Q: The target is a Sel1 repeat family protein from Alphaproteobacteria, and the binder is a 67-residue minibinder.

Target: MKFLALITVLFILPAHPGIARNHTYVHEELSKSEQHYKIATRAYRTGDYATALMYLRSLAKQNHKKAQGTLGWMYEAGKGVQRDYIMAFVWYDVAVANGHKKAHRNRNSAESKLDEDELKKAQALSKRCLEKPANCPEYSD

Starting binder: SEEELDKILDAISARLATQVKAIYKRLRQIAAEGPEGGHAEEAAALEARLAELEAQQDVVFLISELS

Backbone model:
């Protein structure tokens, strides 16, 4: 929808200088990772959690900070995957460390659902996943 | 403004997390007591309330992260 709106604005405004005629704006392409993230969020919004999970896991392992946050939420809410508050904490913590500051409120939420032993496990696993997101496991056990 | 929305979402998220934390604590206590504890109706009510709160958390997430 936004892609079509951008194209429509281009064709409507050949004589309208200033608003939609910034060449950088018109010719800027989404990176491949941002295209995949939009696919994942659309799939999530339509309830296709299998598709969302597939894209989000790939993006999270490639260190995409918003995908890391959304993946954490899928584990916390049990969307398309068995609910796992340890993995939720891990991916939120990785996202926060990667600069996605909004994920801190979800990290605190996931933390509040862990007992002391589970929190220690989540913190240790998070450290391992921060070092190499590509090797982060799919399950806390 | 966007700053005001973020403050509102943070406050709502914090309040939801506090309520959810209390429910999980109680559900863990009930689970530790086992079936002889006689808390089946309480556990069912807590699980229903938890589902309502988690649906609100999902809405907060969608507004802030996926819009």
């Amino acid at each position: 929808m936004k892609f079509l709106a951008l194209i429509t604005v281009l064709f409507i405004l050949p004589a309208h200088p200033g608003i939609a005629r910034n060449h950088t704006y018109v010719h800027e392409e989404l990176s491949k990772s941002e295209q995949h993230y939009k696919i994942a969020t659309r799939a999530y919004r339509t309830g296709d959690y299998a598709t969302a999970l597939m894209y989000l896991r790939s993006l999270a392992k490639q260190n995409h900070k918003k995908a890391q946050g959304t993946l954490g939420w899928m584990y916390e809410a049990g969307k398309g995957v068995q609910r796992d508050y340890i993995m939720a904490f891990v991916w939120y913590d990785v996202a926060v460390a990667n600069g996605h500051k909004k994920a801190h409120r979800n990290r605190n939420s996931a933390e509040s659902k862990l007992d002391e032993d589970e929190l220690k496990k989540a913190q240790a696993l998070s450290k391992r996943c921060l070092e190499k997101p590509a090797n982060c496991p799919e399950y806390s056990d | 403004s966007e700053e005001e929305l973020d403050k509102i979402l943070d406050a709502i998220s914090a309040r939801l997390a506090t309520q959810v934390k209390a429910i999980y604590k109680r559900l863990r206590q009930i689970a530790a007591e086992g079936p002889e504890g006689g808390h089946a109706e309480e556990a069912a009510a807590l699980e229903a309330r938890l589902a309502e709160l988690e649906a609100q958390q999902d809405v907060v997430f969608l507004i802030s992260e996926l819009s």

How does this design sit on the target?

A: The structures and binding effects here are all computed predictions, not measurements. On binder helix 1, D6 and D10 form salt bridges with target K102 and R105, and K21 rests on target S112. Binder Y24 hydrogen-bonds to target R83 and Y85 and lies against target Y85 and K113.

On helix 2, Q57, D58 and F61 gather around target W73. Binder L62 and L66 meet target Y44, and E65 hydrogen-bonds to target H100.

Q: Taking that as the incumbent, the design to beat, does S13P reduce the binder's predicted affinity?

A: Yes, predicted affinity falls sharply. Binder S13 only grazes target R105, yet the variant has no reliable placement. Proline lacks the backbone hydrogen a helix needs, so it probably distorts helix 1.

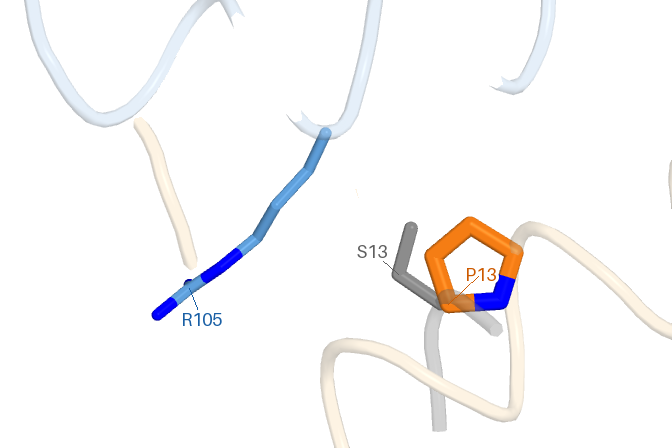
S13P beside target R105, with the old side chain gray, the new one orange and the target's residues blue. These views use one predicted model apiece and draw its polar contacts as dashes; some don't hold up in repeat predictions, and the text doesn't count them.

Q: Weaker or stronger: the binder with V20D and R28Y?

A: Weaker, in the prediction. Both original residues brush target K113, and R28 also skims target L114 and D115. The variant's position is uncertain, and those light contacts don't reveal which mutation is responsible.

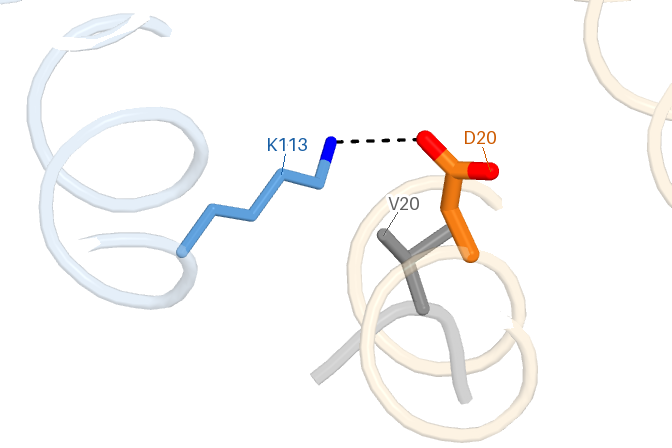
V20D with target K113.

Q: Is the L9V, S13T and Y24K variant expected to retain less affinity than the incumbent?

A: Yes, it is expected to retain less, and it finds no clear docking position. Binder L9 and S13 have little contact, whereas Y24 is well engaged. Lysine there removes the ring and could be repelled by target R83 and K113, though the other mutations may contribute.

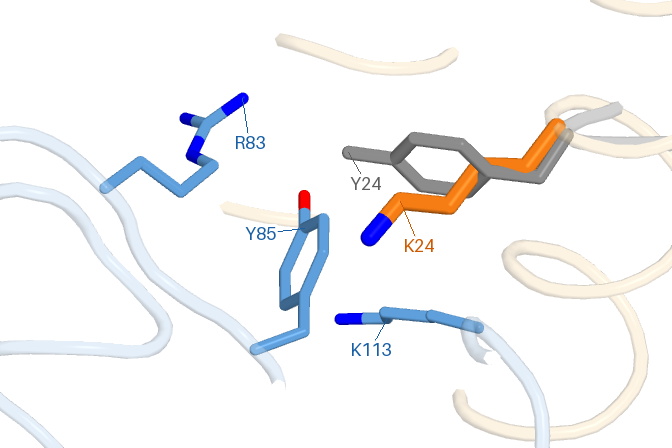
Y24K laid onto the earlier design's pose, with target R83, Y85 and K113.

Q: Do D6H and Y24H reduce the modelled affinity?

A: Yes, modelled affinity decreases, and the new contacts are uncertain. Histidine lacks the negative charge that pairs binder D6 with target K102, and offers less hydrophobic surface than Y24. Either loss could matter.

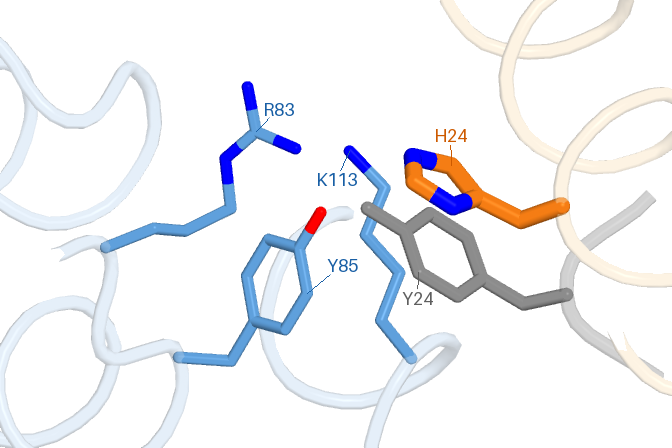
Y24H with target R83, Y85 and K113.

Q: Weaker or stronger with D10Q, F61R and L66A?

A: Predicted weaker, with no dependable pose. In the incumbent, D10 pairs with target R105, F61 covers target T70 and W73, and L66 sits against target T41 and Y44. Giving up a charge pair and hydrophobic packing together plausibly explains the decline.

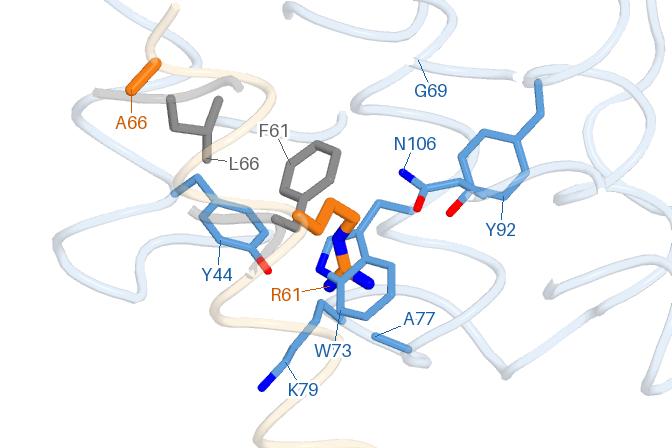
F61R and L66A laid onto the earlier design's pose, with target residues including Y44, W73 and N106.

Q: Does Y24L alone retain less predicted affinity than the incumbent?

A: No, it is predicted to retain about the same, so the incumbent stays. Leucine loses the hydrogen bonds to target R83 and Y85 but still leans on target K113. That suggests the bonds are dispensable if a hydrophobic side chain remains against the lysine's long carbon stem.

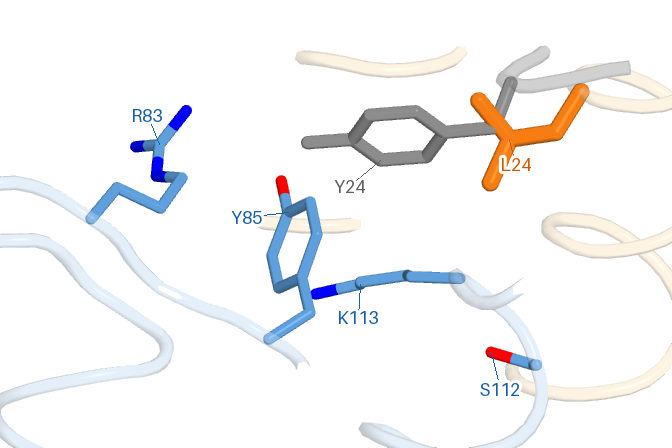
Y24L with target R83, Y85, S112 and K113.

Q: Do K21L, Q57W and F61I lower the computed affinity?

A: Yes, computed affinity drops greatly, and the binder no longer settles convincingly. Its K21 originally meets target S112, while Q57 and F61 both meet target W73. A bulky tryptophan beside a branched isoleucine may spoil that fit, but no mutation is isolated here.

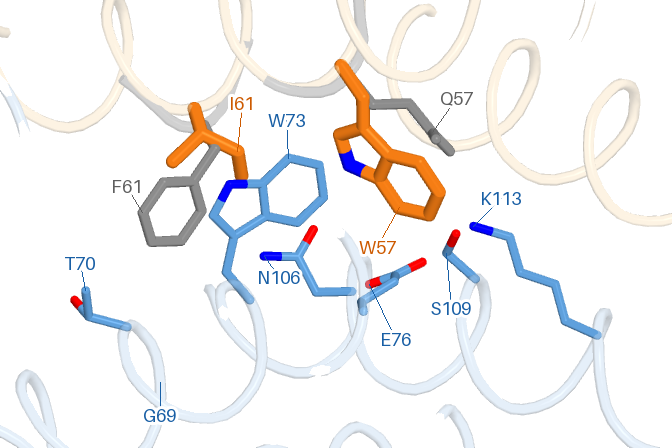
Q57W and F61I laid onto the earlier design's pose, with target residues including T70, W73 and S109.

Q: Weaker or stronger: the binder with only Q57Y?

A: Weaker, as modelled. Glutamine fits against target W73, while tyrosine leaves the placement unresolved. Together with the variant containing Q57W, this suggests the position has little room for a large ring.

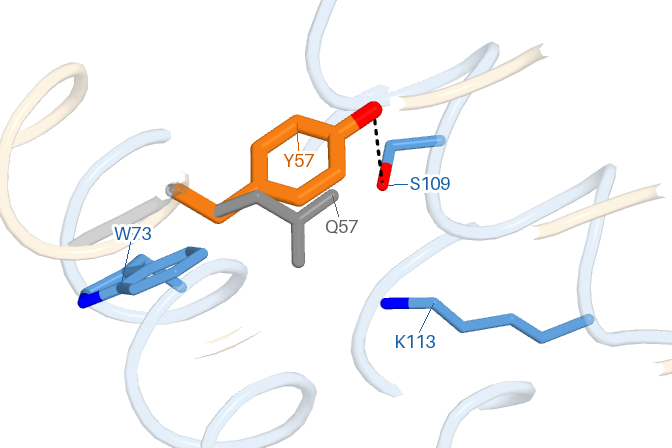
Q57Y with target W73, S109 and K113.

Q: Does the D58A variant retain less predicted affinity than the incumbent?

A: No, it is predicted to hold more, and it becomes the incumbent. Alanine gives up hydrogen bonds to target Y44 and W73 but stays against W73, and binder E54 gains a salt bridge to target K113. Stripping water from a charged aspartate beside aromatic rings may cost more than its hydrogen bonds repay.

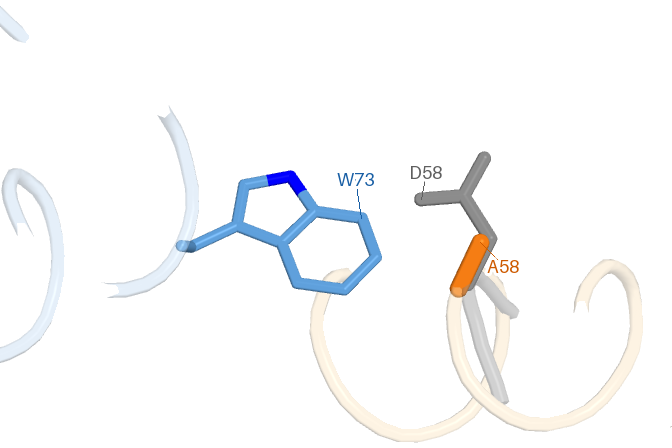
D58A with target W73, the old binder laid onto the new pose.

Q: With D58A carried forward, do R28F and F61Y reduce the expected affinity?

A: Yes, expected affinity decreases. Binder R28 now rests against target D115, a contact that uncharged phenylalanine loses, while Y61 meets target W73 and N106 as F61 does. New contacts appear with target H104 and N108, but the salt bridges from binder D6 and E54 disappear, which may outweigh the gains.

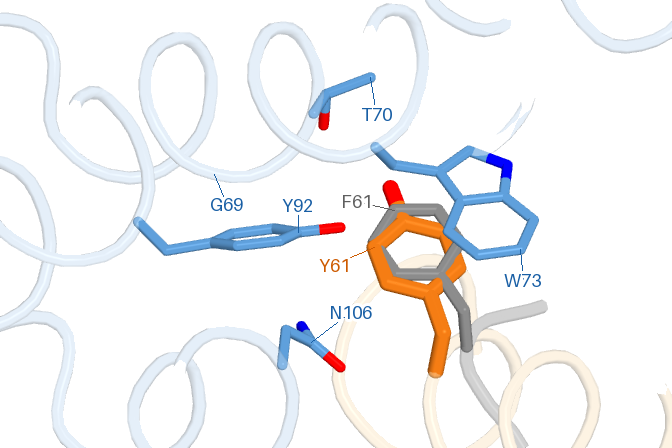
F61Y with target G69, T70, W73, Y92 and N106.

Q: Weaker or stronger with L9Y and Y24Q?

A: Much weaker, by prediction, with no trustworthy arrangement. Binder L9 hardly reaches target R105, while Y24 hydrogen-bonds to target Y85 and lies along target K113. Polar glutamine may replace that packing poorly, though extra bulk at binder position 9 could also hurt.

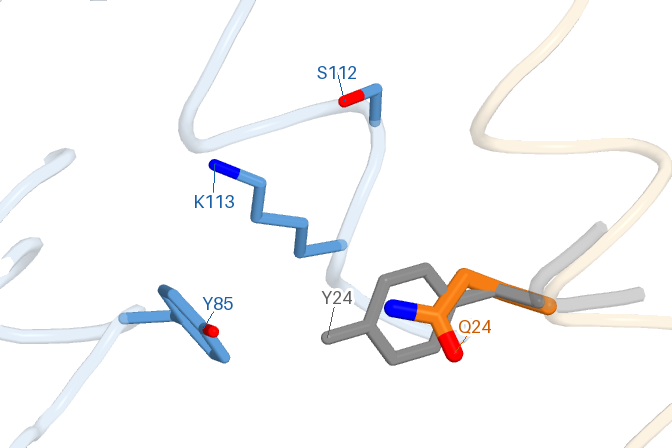
Y24Q with target Y85, S112 and K113.

Q: Does the F61M variant retain less modelled affinity than the incumbent?

A: No, modelled affinity is about the same, and F61 stays. Flexible, hydrophobic methionine keeps the contacts with target W73 and N106 and adds target S109. The binder shifts, gaining contacts with target H104 and N108 while losing its Q57 hydrogen bond and A58 packing. The exchanges appear to cancel.

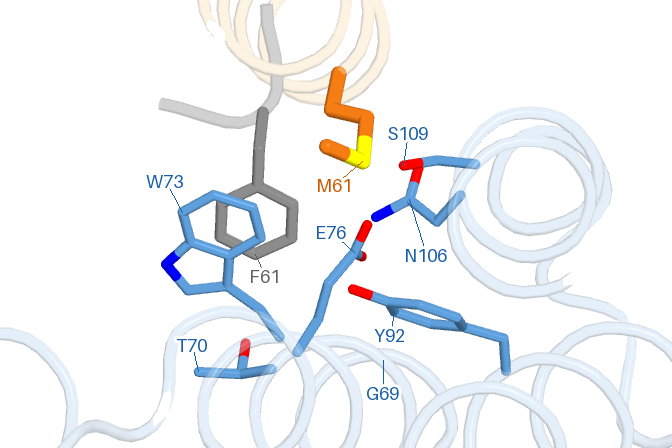
F61M with target residues including W73, N106 and S109.

Q: Do V20I and Y24F reduce the predicted affinity?

A: No, predicted affinity rises greatly, and both enter the incumbent. Both positions still press against target K113, and F24 packs against target Y85 where tyrosine makes a hydrogen bond. A larger aliphatic side chain and a ring without a hydroxyl probably give this patch a better hydrophobic partner, though their shares can't be separated.

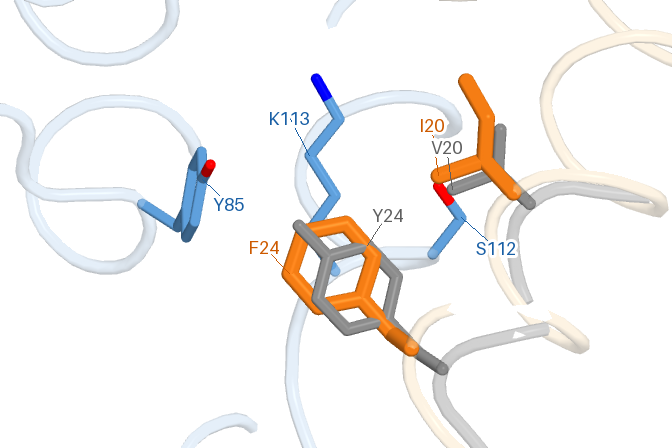
Y24F and V20I with target Y85, S112 and K113.

Q: Weaker or stronger: that binder with L9E?

A: Computed to be weaker. Glutamate turns a glancing contact with target R105 into a salt bridge, but binder S64 loses its hydrogen bond to that arginine. The new pair may merely displace an existing partner, and exposed salt bridges often add little.

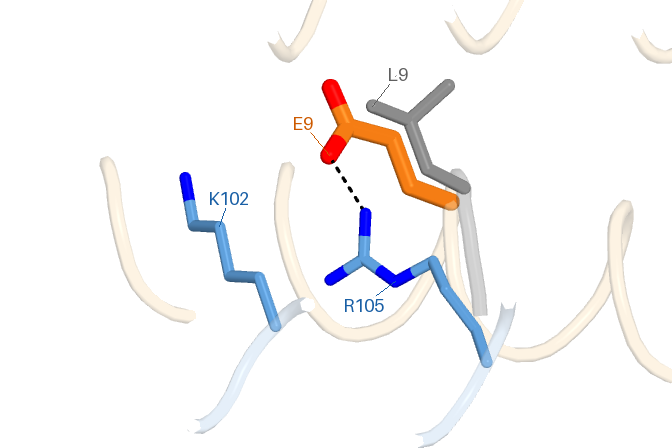
L9E with target K102 and R105.

Q: Is the A17W, A32K and L62Y variant expected to retain less affinity than the incumbent?

A: No, it is expected to hold more, and all three mutations are kept. Binder A17 scarcely reaches target N108 and S112, whereas tryptophan spreads across target R105, N108, S109 and S112. Binder position 32 makes no lasting contact either way, and Y62 adds only a faint touch on target R45. Filling space with W17 is the likeliest explanation, though it is not tested alone.

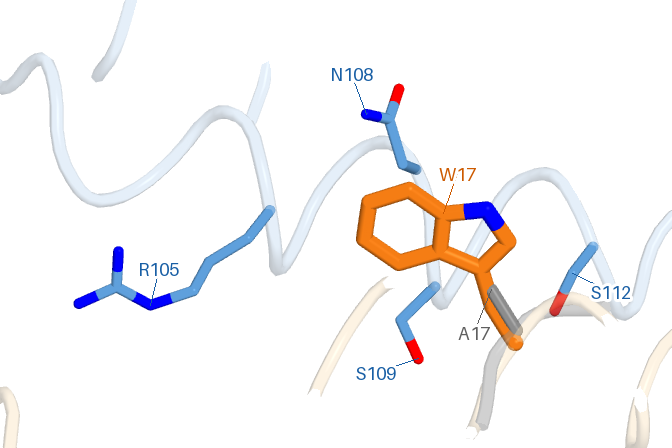
A17W with target R105, N108, S109 and S112.

Q: Do R28H and E54W reduce the modelled affinity?

A: Yes, modelled affinity falls steeply, and the docking becomes uncertain. Binder R28 hydrogen-bonds to the backbone of target K113 and lies against target D115, while binder E54 pairs with the charge of K113. Histidine has less reach and tryptophan has no charge, so both holds are probably compromised.

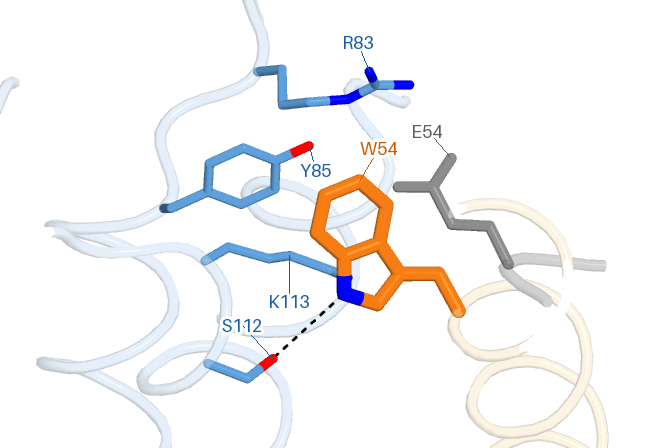
E54W with target R83, Y85, S112 and K113.

Q: Which design comes out best overall?

A: The one carrying A17W, V20I, Y24F, A32K, D58A and L62Y. It is predicted to bind far better than the start, with a confidently modelled interface.

Final binder: SEEELDKILDAISARLWTQIKAIFKRLRQIAKEGPEGGHAEEAAALEARLAELEAQQAVVFYISELS

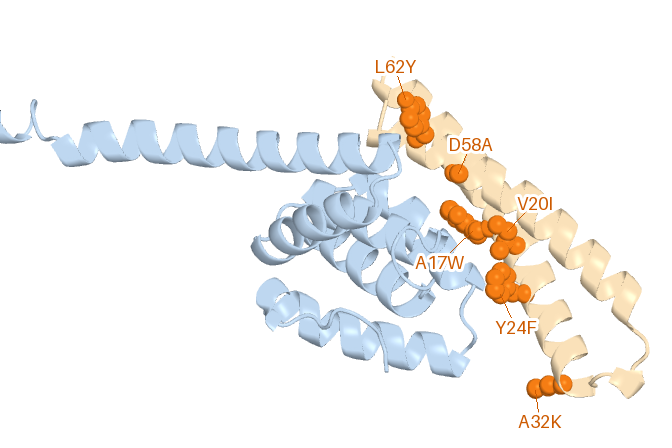
The whole final complex, with the target pale blue, the binder pale orange and side chains that differ from the start as orange spheres.

Q: What does this target want from a binder?

A: The predictions favor hydrophobic packing bordered by polar partners. On binder helix 1, that means a large ring at 17 against target R105, N108, S109 and S112, and nonpolar side chains at 20 and 24 around target K113. On helix 2, they favor small, uncharged alanine at 58 and phenylalanine or methionine at 61 against target W73, with L66 retained against target T41 and Y44.

Around these, the best design keeps acidic E2, D6, D10 and E54 paired with target K102, R105 and K113, long R28 reaching target D115, and slender Q57 hydrogen-bonding to target S109 and K113.

The predictions argue against proline within binder helix 1, a bulky ring at 57 and glutamate at 9. Lysine, histidine or glutamine at 24 and replacements of R28 also look unfavorable, though those appear only alongside other mutations. An added hydrogen bond or salt bridge is no guarantee of improvement, as the favored variants here often trade polar bonds for a close nonpolar fit.